# Editing a minibinder against a Streptomyces Rid family hydrolase

The target is a Rid family hydrolase from Streptomyces.

Target sequence: MSDGIRRLGSDDPGETAAGSSRAVELPNGLVLVSGCTSTVDGVIADGGPYDQTVNAFNAALAALKELGLGAEHVVRTRTYLTHARDVDEAVRAHKQLFDAVRPAATTVIVAGLVDPRLVVQVEVEAYRGEGGGAA

Starting binder sequence: QYSENYTLISAKVDENDPDLRMYKLESKDGEIYRLNHYLDDNTVYIYSSEDVDVKELLAVVGLDPDKVEIEKGNYYTVKLLN

Folding the sequences together gives this model.
Amino acid sequence: MSDGIRRLGSDDPGETAAGSSRAVELPNGLVLVSGCTSTVDGVIADGGPYDQTVNAFNAALAALKELGLGAEHVVRTRTYLTHARDVDEAVRAHKQLFDAVRPAATTVIVAGLVDPRLVVQVEVEAYRGEGGGAA
Amino acid sequence: QYSENYTLISAKVDENDPDLRMYKLESKDGEIYRLNHYLDDNTVYIYSSEDVDVKELLAVVGLDPDKVEIEKGNYYTVKLLN
Repeated sequence: MSDGIRRLGSDDPGETAAGSSRAVELPNGLVLVSGCTSTVDGVIADGGPYDQTVNAFNAALAALKELGLGAEHVVRTRTYLTHARDVDEAVRAHKQLFDAVRPAATTVIVAGLVDPRLVVQVEVEAYRGEGGGAA
Repeated sequence: QYSENYTLISAKVDENDPDLRMYKLESKDGEIYRLNHYLDDNTVYIYSSEDVDVKELLAVVGLDPDKVEIEKGNYYTVKLLN
């Protein structure tokens, strides 16, 4: 049955395995992006915590771009880090990406991520708002 | 330096943190290991949940394996005690 929710998939095989989507858009224009990491096709991109935070958010922004949205539509971010010492770098990366937008933001230190090779994972929520479907 | 089990692929200073040294190593089986060394408190993280030869990995990147405290969880935390 159609529920009015638009679901975006990706080529990540973990989505089929878990029964999840890369992103979903609700009829009211709220968009939820699944967790993103600094991993592309199973390969962790080089770089430290700052670069990995940038890469992870860029993956989330790429998903929004497929829905016709950009950073200006982001209203919520969540950053999950495995090391407390990395907070300042993650915050600097977040500021570089979102200083003009100023979304609601949470940073949390967790005991680990599903892949032990990762130090950061992020989530993004966006809102299409007025004009979002007018293209 | 070469070891029988690991080859150093790269060693870099992080462009965003001058106290962070990042190393990439490859095992004989082609498995890639990442090791981050923070100079400010001599902490080393080895990002693997598998049993690895921590002291051999340290030696390959030029770190002294003989005075260390090793904690294994979802990854290794190694304190260099020099």

All structures and outcomes here are a model's predictions, plausible but untested by experiment.

## Mutant 1: Asp17Asn, Met22His, Tyr47Asn

The binder's loop residue Asp17 sits near the like-charged target Glu89, and Met22, on strand 2, rests on target Gly47. Binder Tyr47, in a loop, hydrogen-bonds to target His83 and lies against Arg117 and Val119.

By the model, this mutant is far less likely to bind than the starting design. No reliable pose emerges, so the damage cannot be traced to any one edit.

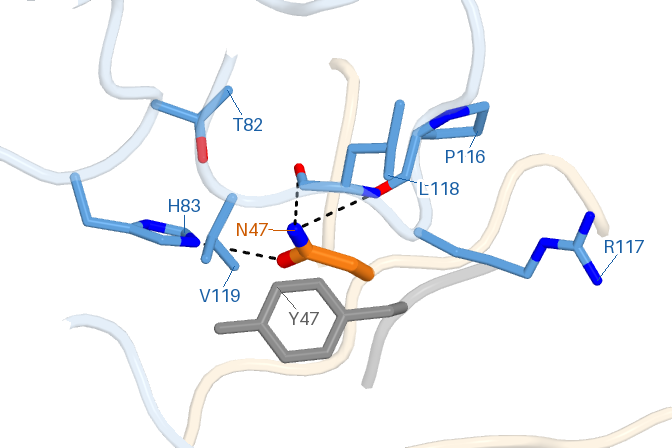
Tyr47Asn, with the old side chain gray, the new one orange, and target residues including His83, Arg117 and Val119 blue. In every panel, a dashed line is a polar contact in that particular model; only those that persist from model to model count as bonds in the text.

## Mutant 2: Arg34Leu, Tyr45Ser, Tyr47Phe

On binder strand 3, Arg34 forms a salt bridge with target Asp46, touches Ile44 and hydrogen-bonds to its backbone. Tyr45, on strand 4, covers target His83 and Arg85, while binder Tyr47 bonds to that same histidine.

The modelled interface deteriorates badly, leaving no dependable pose, and the starting design stays. Removing a ring and several polar groups together may strip away too much.

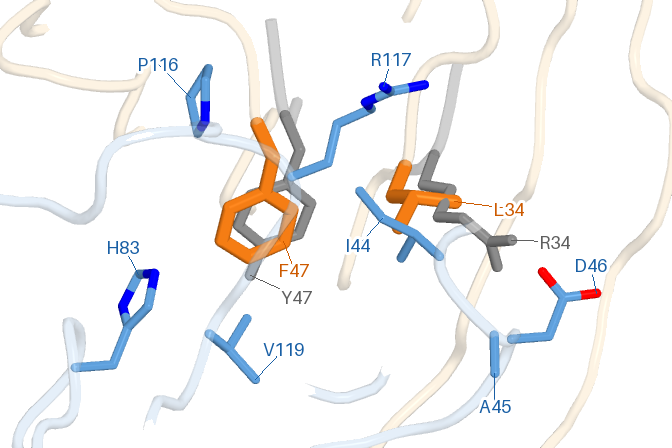
Tyr47Phe and Arg34Leu near target Ile44, Asp46, His83 and Arg117.

## Mutant 3: Asn16Gln

The binder's loop residue Asn16 leans on target Tyr50 and hydrogen-bonds to Asp51.

Predicted binding is essentially unchanged, and the edit is not kept. The longer glutamine still meets Tyr50 but bonds to target Arg92 instead, apparently an even trade.

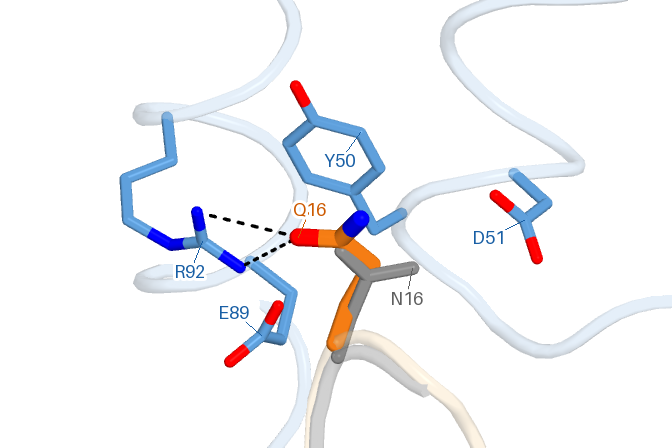
Asn16Gln among target Tyr50, Asp51, Glu89 and Arg92.

## Mutant 4: Tyr38Trp, Tyr47Asn

Tyr38, on binder strand 3, lies against target Arg85 and hydrogen-bonds to Asp86. Binder Tyr47 spans target His83, Arg117 and Val119.

The pair is expected to hurt and is dropped. Trp38 keeps Arg85 but loses the Asp86 bond. Asn47 bonds to target His83 and the backbone of Pro116 and Leu118, but leaves Val119, and binder Tyr75 loses its His83 bond. The new polar contacts apparently cannot repay these losses.

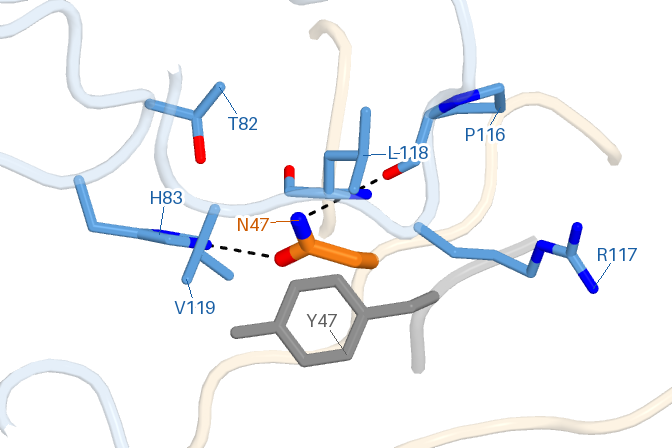
Tyr47Asn beside target His83 and the Pro116 to Val119 loop.

## Mutant 5: Asn16Gln, Leu20Phe, Thr43Tyr

Binder Asn16 contacts target Tyr50 and Asp51. Leu20, on strand 2, grazes target Gly48 and Pro49, and Thr43, on strand 4, only just reaches target Arg85.

These edits are predicted to diminish binding sharply relative to the starting design, and the model cannot place the binder with confidence. Since Asn16Gln alone is neutral, crowding by one or both new rings is a reasonable suspicion.

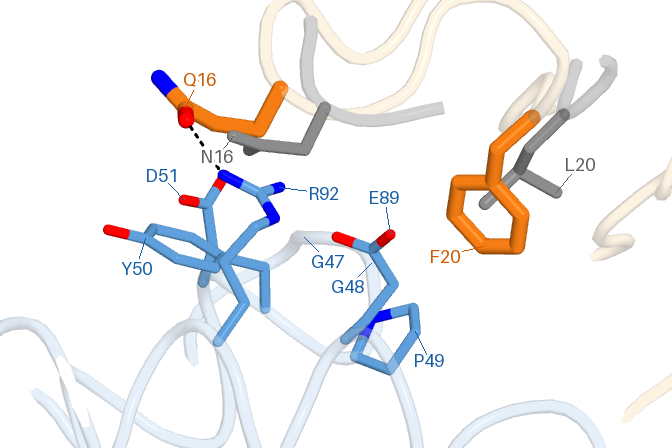
Asn16Gln and Leu20Phe near target Gly48, Pro49, Tyr50 and Asp51.

## Mutant 6: Arg34Trp

Binder Arg34 pairs with the charge of target Asp46, rests on Ile44 and bonds to its backbone.

The modelled interface improves, making this the best design so far. Trp34 gives up the salt bridge and backbone bond but lies across target Ile44, Asp46 and Arg117. A broad ring probably suits this surface between two target loops, and removing a positive charge near Arg117 may also help.

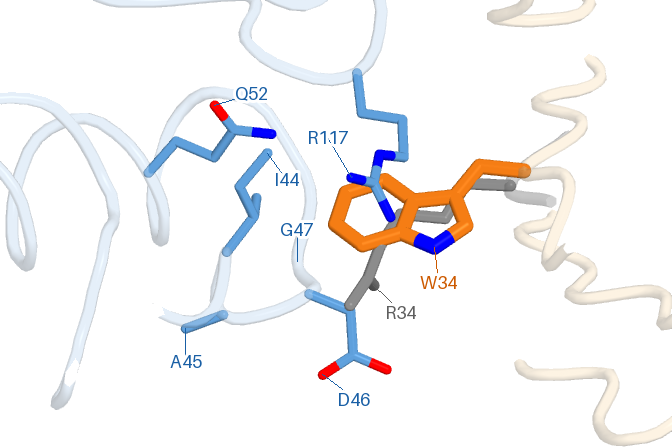
Arg34Trp with target Ile44, Asp46 and Arg117.

## Mutant 7: Tyr38Phe, Tyr75Ile

Binder Tyr38 contacts target Arg85 and Asp86. The binder's loop residue Tyr75 hydrogen-bonds to target His83 and the Thr82 backbone.

By the model, binding is about as likely as before, and neither edit is kept. Phe38 retains Arg85, Ile75 settles against target Pro116, and the tyrosines' hydrogen bonds vanish. Those bonds may be worth little, or the new nonpolar contact may compensate.

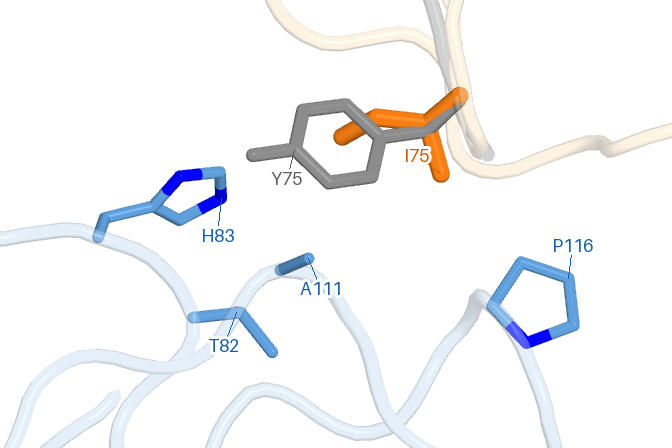
Tyr75Ile near target Thr82, His83, Ala111 and Pro116.

## Mutant 8: Leu20Ile, Tyr47Leu, Tyr75Gln

Binder Leu20 skims target Gly48 and Pro49. Binder Tyr47 and Tyr75 both bond to target His83, with Tyr47 also covering Pro116, Arg117 and Val119.

This combination is predicted to boost binding, and all three edits are carried forward. Ile20 sits against Pro49, Leu47 keeps Arg117 and Val119, and Gln75 bonds to target His83 and the backbone of Pro116 and Leu118. Glutamine's amide can both donate and accept hydrogen bonds, which may suit that loop backbone, though no edit can be credited alone.

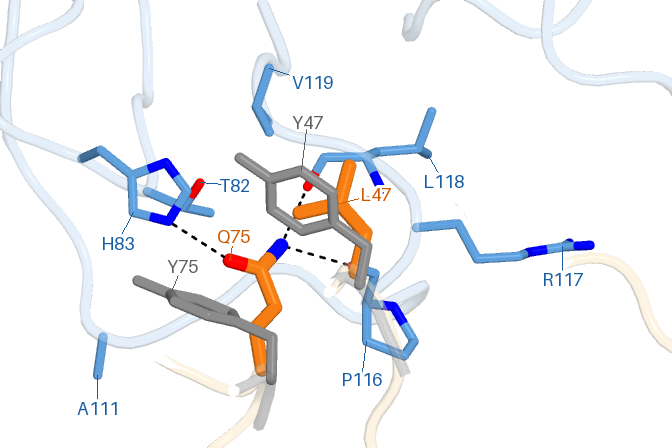
Tyr75Gln and Tyr47Leu beside target His83 and Pro116 to Val119.

## Mutant 9: Met22Ser, Leu47Phe

Binder Met22 covers target Gly47, and binder Leu47 meets target Arg117 and Val119.

The pair is expected to hurt greatly and is discarded. Ser22 hardly reaches target Gly47 and Gly48, Phe47 keeps leucine's partners, and binder Trp34 shifts from target Ile44 to Asp46. Uncovering the glycine is a plausible cost, although the bulkier Phe47 could contribute.

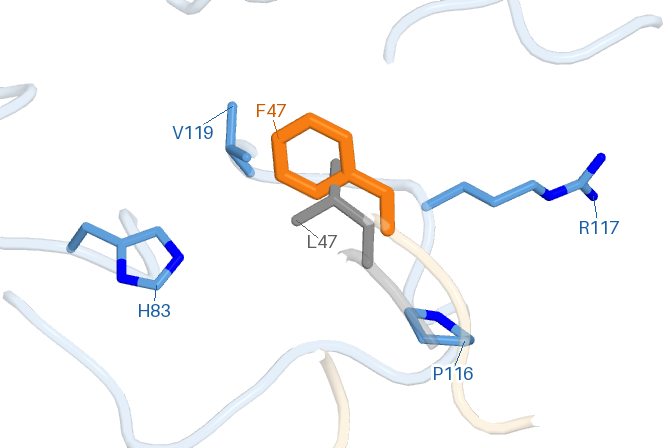
Leu47Phe near target His83, Pro116, Arg117 and Val119.

## Mutant 10: Asp14Val, Tyr38Leu, Tyr45Val

Asp14, in a binder loop, lies near the negative target Asp51. Binder Tyr38 and Tyr45 both rest on target Arg85, also reaching Asp86 and His83 respectively.

The model finds this mutant much less likely to bind than the best design so far and gives no trustworthy pose. Losing both rings around Arg85 may be responsible, since shorter aliphatic side chains offer arginine no flat face.

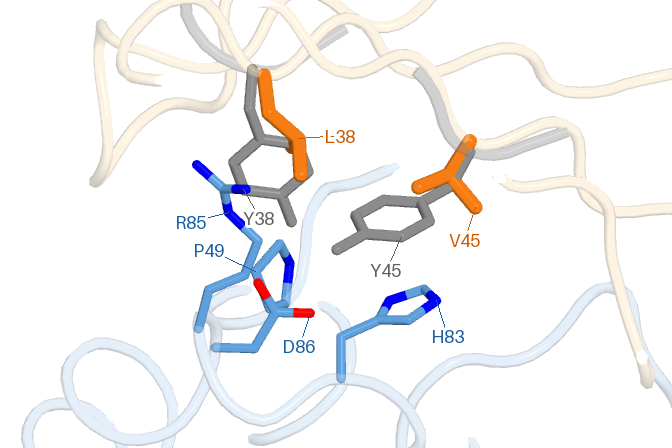
Tyr38Leu and Tyr45Val, laid onto the earlier design's pose, near target His83, Arg85 and Asp86.

## Mutant 11: Asn16His, Met22Leu

Binder Asn16 touches target Tyr50, bonds to Asp51 and, through its own backbone, bonds to Arg92. Binder Met22 lies on target Gly47.

The edits are expected to help, and both join the best design so far. His16 preserves asparagine's contacts, while Leu22 covers target Gly48 as well as Gly47. Glycines leave the backbone accessible, so a branched nonpolar side chain may fit closely there, although histidine's ring could also contribute.

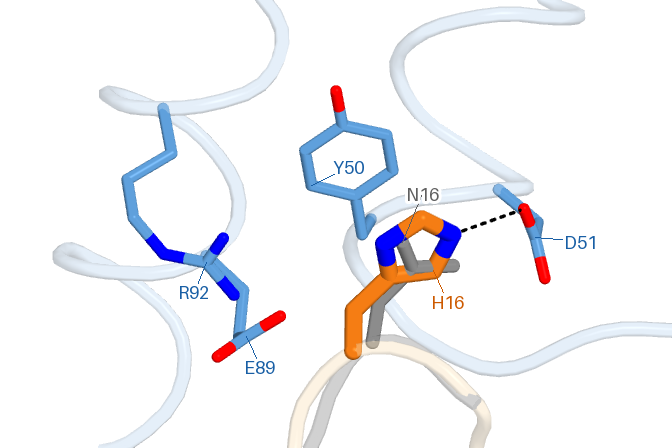
Asn16His beside target Tyr50, Asp51, Glu89 and Arg92.

## Mutant 12: Asn42Asp, Ser48Thr

Asn42, on binder strand 4, has no lasting contact with the target. The binder's loop residue Ser48 brushes target Pro116 and Arg117.

The modelled interface holds steady, and the pair is not adopted. Asp42 finds no stable partner and Thr48 only grazes Pro116, suggesting that both positions are peripheral.

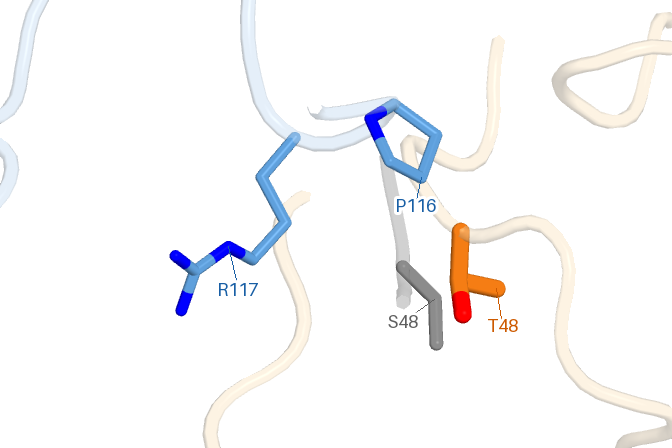
Ser48Thr next to target Pro116 and Arg117.

## Mutant 13: His16Tyr, Leu22Gln, Gln75Tyr

Binder His16 engages target Tyr50, Asp51 and Arg92, and binder Leu22 covers the two target glycines. Binder Gln75 bonds to target His83 and the backbone of Pro116 and Leu118.

Predicted binding diminishes steeply, so the edits are rejected. With no credible pose the cause is uncertain, but a polar group over the glycines or disrupted hydrogen bonding could be involved.

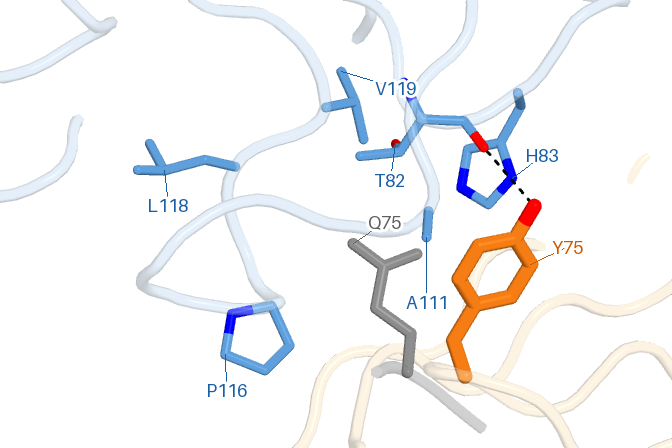
Gln75Tyr among target Thr82, His83, Pro116 and Leu118.

## Mutant 14: Asp17Asn, Asn36His, Ser48Thr

Binder Asp17 touches target Glu89, which shares its charge. Asn36, on strand 3, has no persistent target contact, and binder Ser48 skims target Pro116 and Arg117.

By the model, this mutant is more likely to bind, and it becomes the best design so far. Asn17 hydrogen-bonds to Glu89, His36 lightly meets target Gly47, Gly48, Gln52 and Val119, and Thr48 stays marginal. Replacing repulsion with a hydrogen bond is an attractive explanation, though that edit is not tested alone.

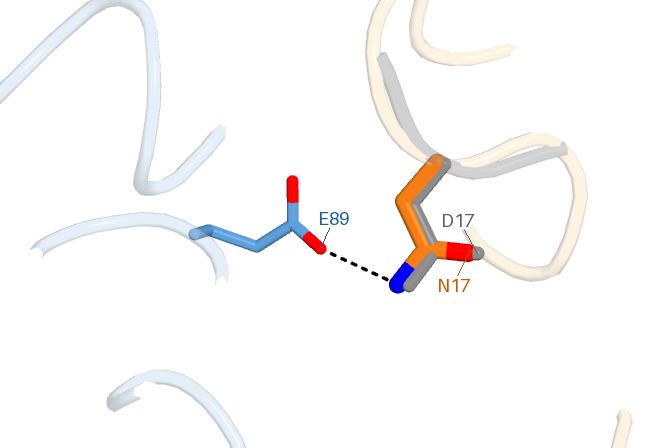
Asp17Asn beside target Glu89.

## Mutant 15: Trp34Tyr

Binder Trp34 spans target Ile44, Asp46 and Arg117, and in this design also hydrogen-bonds to Asp46.

The edit is expected to make little difference, and tryptophan stays. Tyr34 loses Ile44 and the hydrogen bond but still lies against Asp46 and Arg117, suggesting that an aromatic face there matters most.

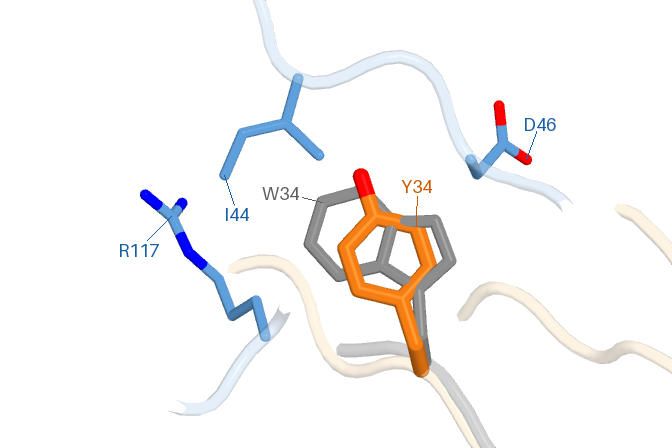
Trp34Tyr with target Ile44, Asp46 and Arg117.

## Mutant 16: His36Gln, Asp41Tyr

Binder His36 makes only glancing contacts, while Asp41, in a binder loop, forms a salt bridge with target Arg85.

The modelled interface deteriorates, and neither edit is retained. Gln36 remains loosely engaged. Tyr41 rests on Arg85 without balancing its charge, and binder Tyr45 loses contact with that arginine. These changes around Arg85 are the likelier cause.

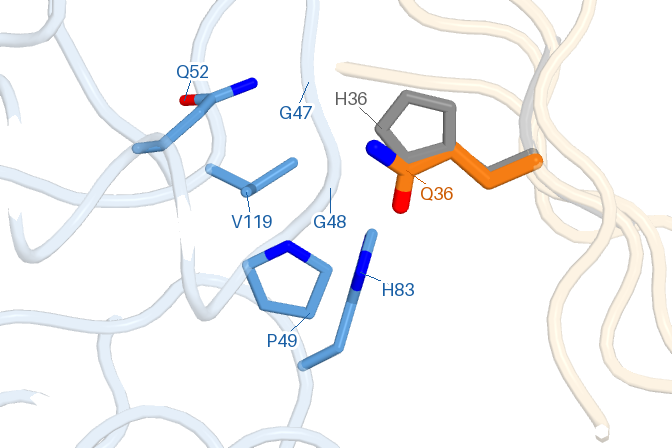
His36Gln near target Gly47, Gly48, Gln52, His83 and Val119.

## Mutant 17: Asp41Thr, Leu47Ser

Binder Asp41 pairs with target Arg85, and binder Leu47 sits against target Arg117 and Val119.

The pair is predicted to diminish binding severely and is set aside. Thr41 scarcely reaches Arg85, and Ser47 loses Val119. Binder Tyr45 also slips off Arg85, while binder Ser49 and Gln75 no longer rest on target Pro116. Two separate anchors seem to loosen together.

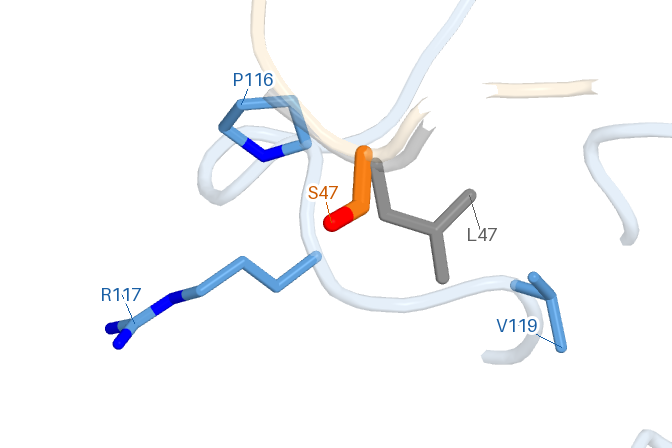
Leu47Ser beside target Pro116, Arg117 and Val119.

## Mutant 18: Asp14Ser, Asn17Tyr, Asp41Tyr

Binder Asp14 lies near target Asp51, binder Asn17 bonds to target Glu89, and binder Asp41 pairs with target Arg85.

These edits are expected to hurt substantially and are not kept. Ser14 has no steady partner, while Tyr17 gains hydrogen bonds to target Asp51 and the Gly48 backbone. Tyr41 forfeits the salt bridge, and other binder contacts go too: Tyr45 with Arg85, Leu47 with target Val119, and Trp34's bond to target Asp46. The new rings may shift the binder off its established contacts.

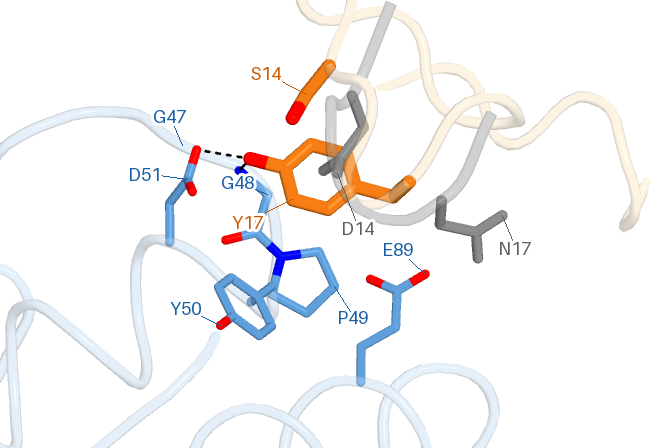
Asn17Tyr and Asp14Ser near target Gly48, Tyr50, Asp51 and Glu89.

## The final design and what the target wants

Mutant 14 is the overall best and, by the model, far more likely to bind than the starting design. It carries Asn16His, Asp17Asn, Leu20Ile, Met22Leu, Arg34Trp, Asn36His, Tyr47Leu, Ser48Thr and Tyr75Gln.

Final sequence: QYSENYTLISAKVDEHNPDIRLYKLESKDGEIYWLHHYLDDNTVYILTSEDVDVKELLAVVGLDPDKVEIEKGNQYTVKLLN

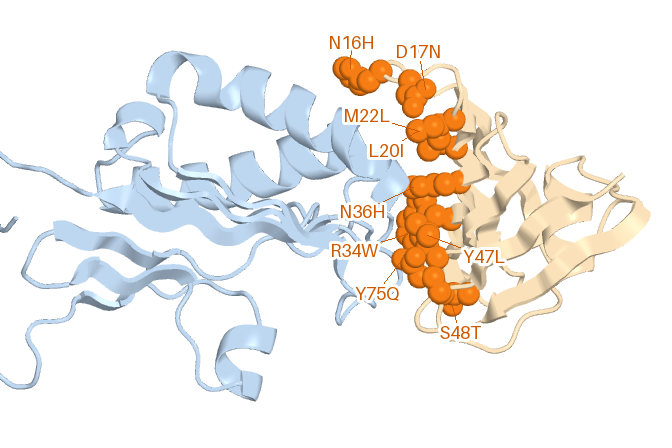
The final complex, with the target pale blue, the binder pale orange and side chains changed from the start as orange spheres.

The predictions favor an aromatic ring at binder position 34, against target Asp46 and Arg117, the one preference established by single edits. Combined edits point to branched nonpolar side chains at binder positions 20 and 22, over target Gly47 to Pro49, and at 47, against target Arg117 and Val119.

They also favor surrounding target Arg85 with the binder's acidic Asp40 and Asp41 and rings at 38 and 45, although Asp40 is never varied. Neutral hydrogen-bonding side chains appear to suit binder position 17, facing target Glu89, and 75, facing target His83 and the nearby loop backbone. Binder position 16 accepts histidine or an amide.

The predictions argue against giving up the Asp41 salt bridge, putting small or polar residues at 22 or 47, or removing the rings around Arg85. Added bulk that wins new contacts at the expense of these anchors is also disfavored.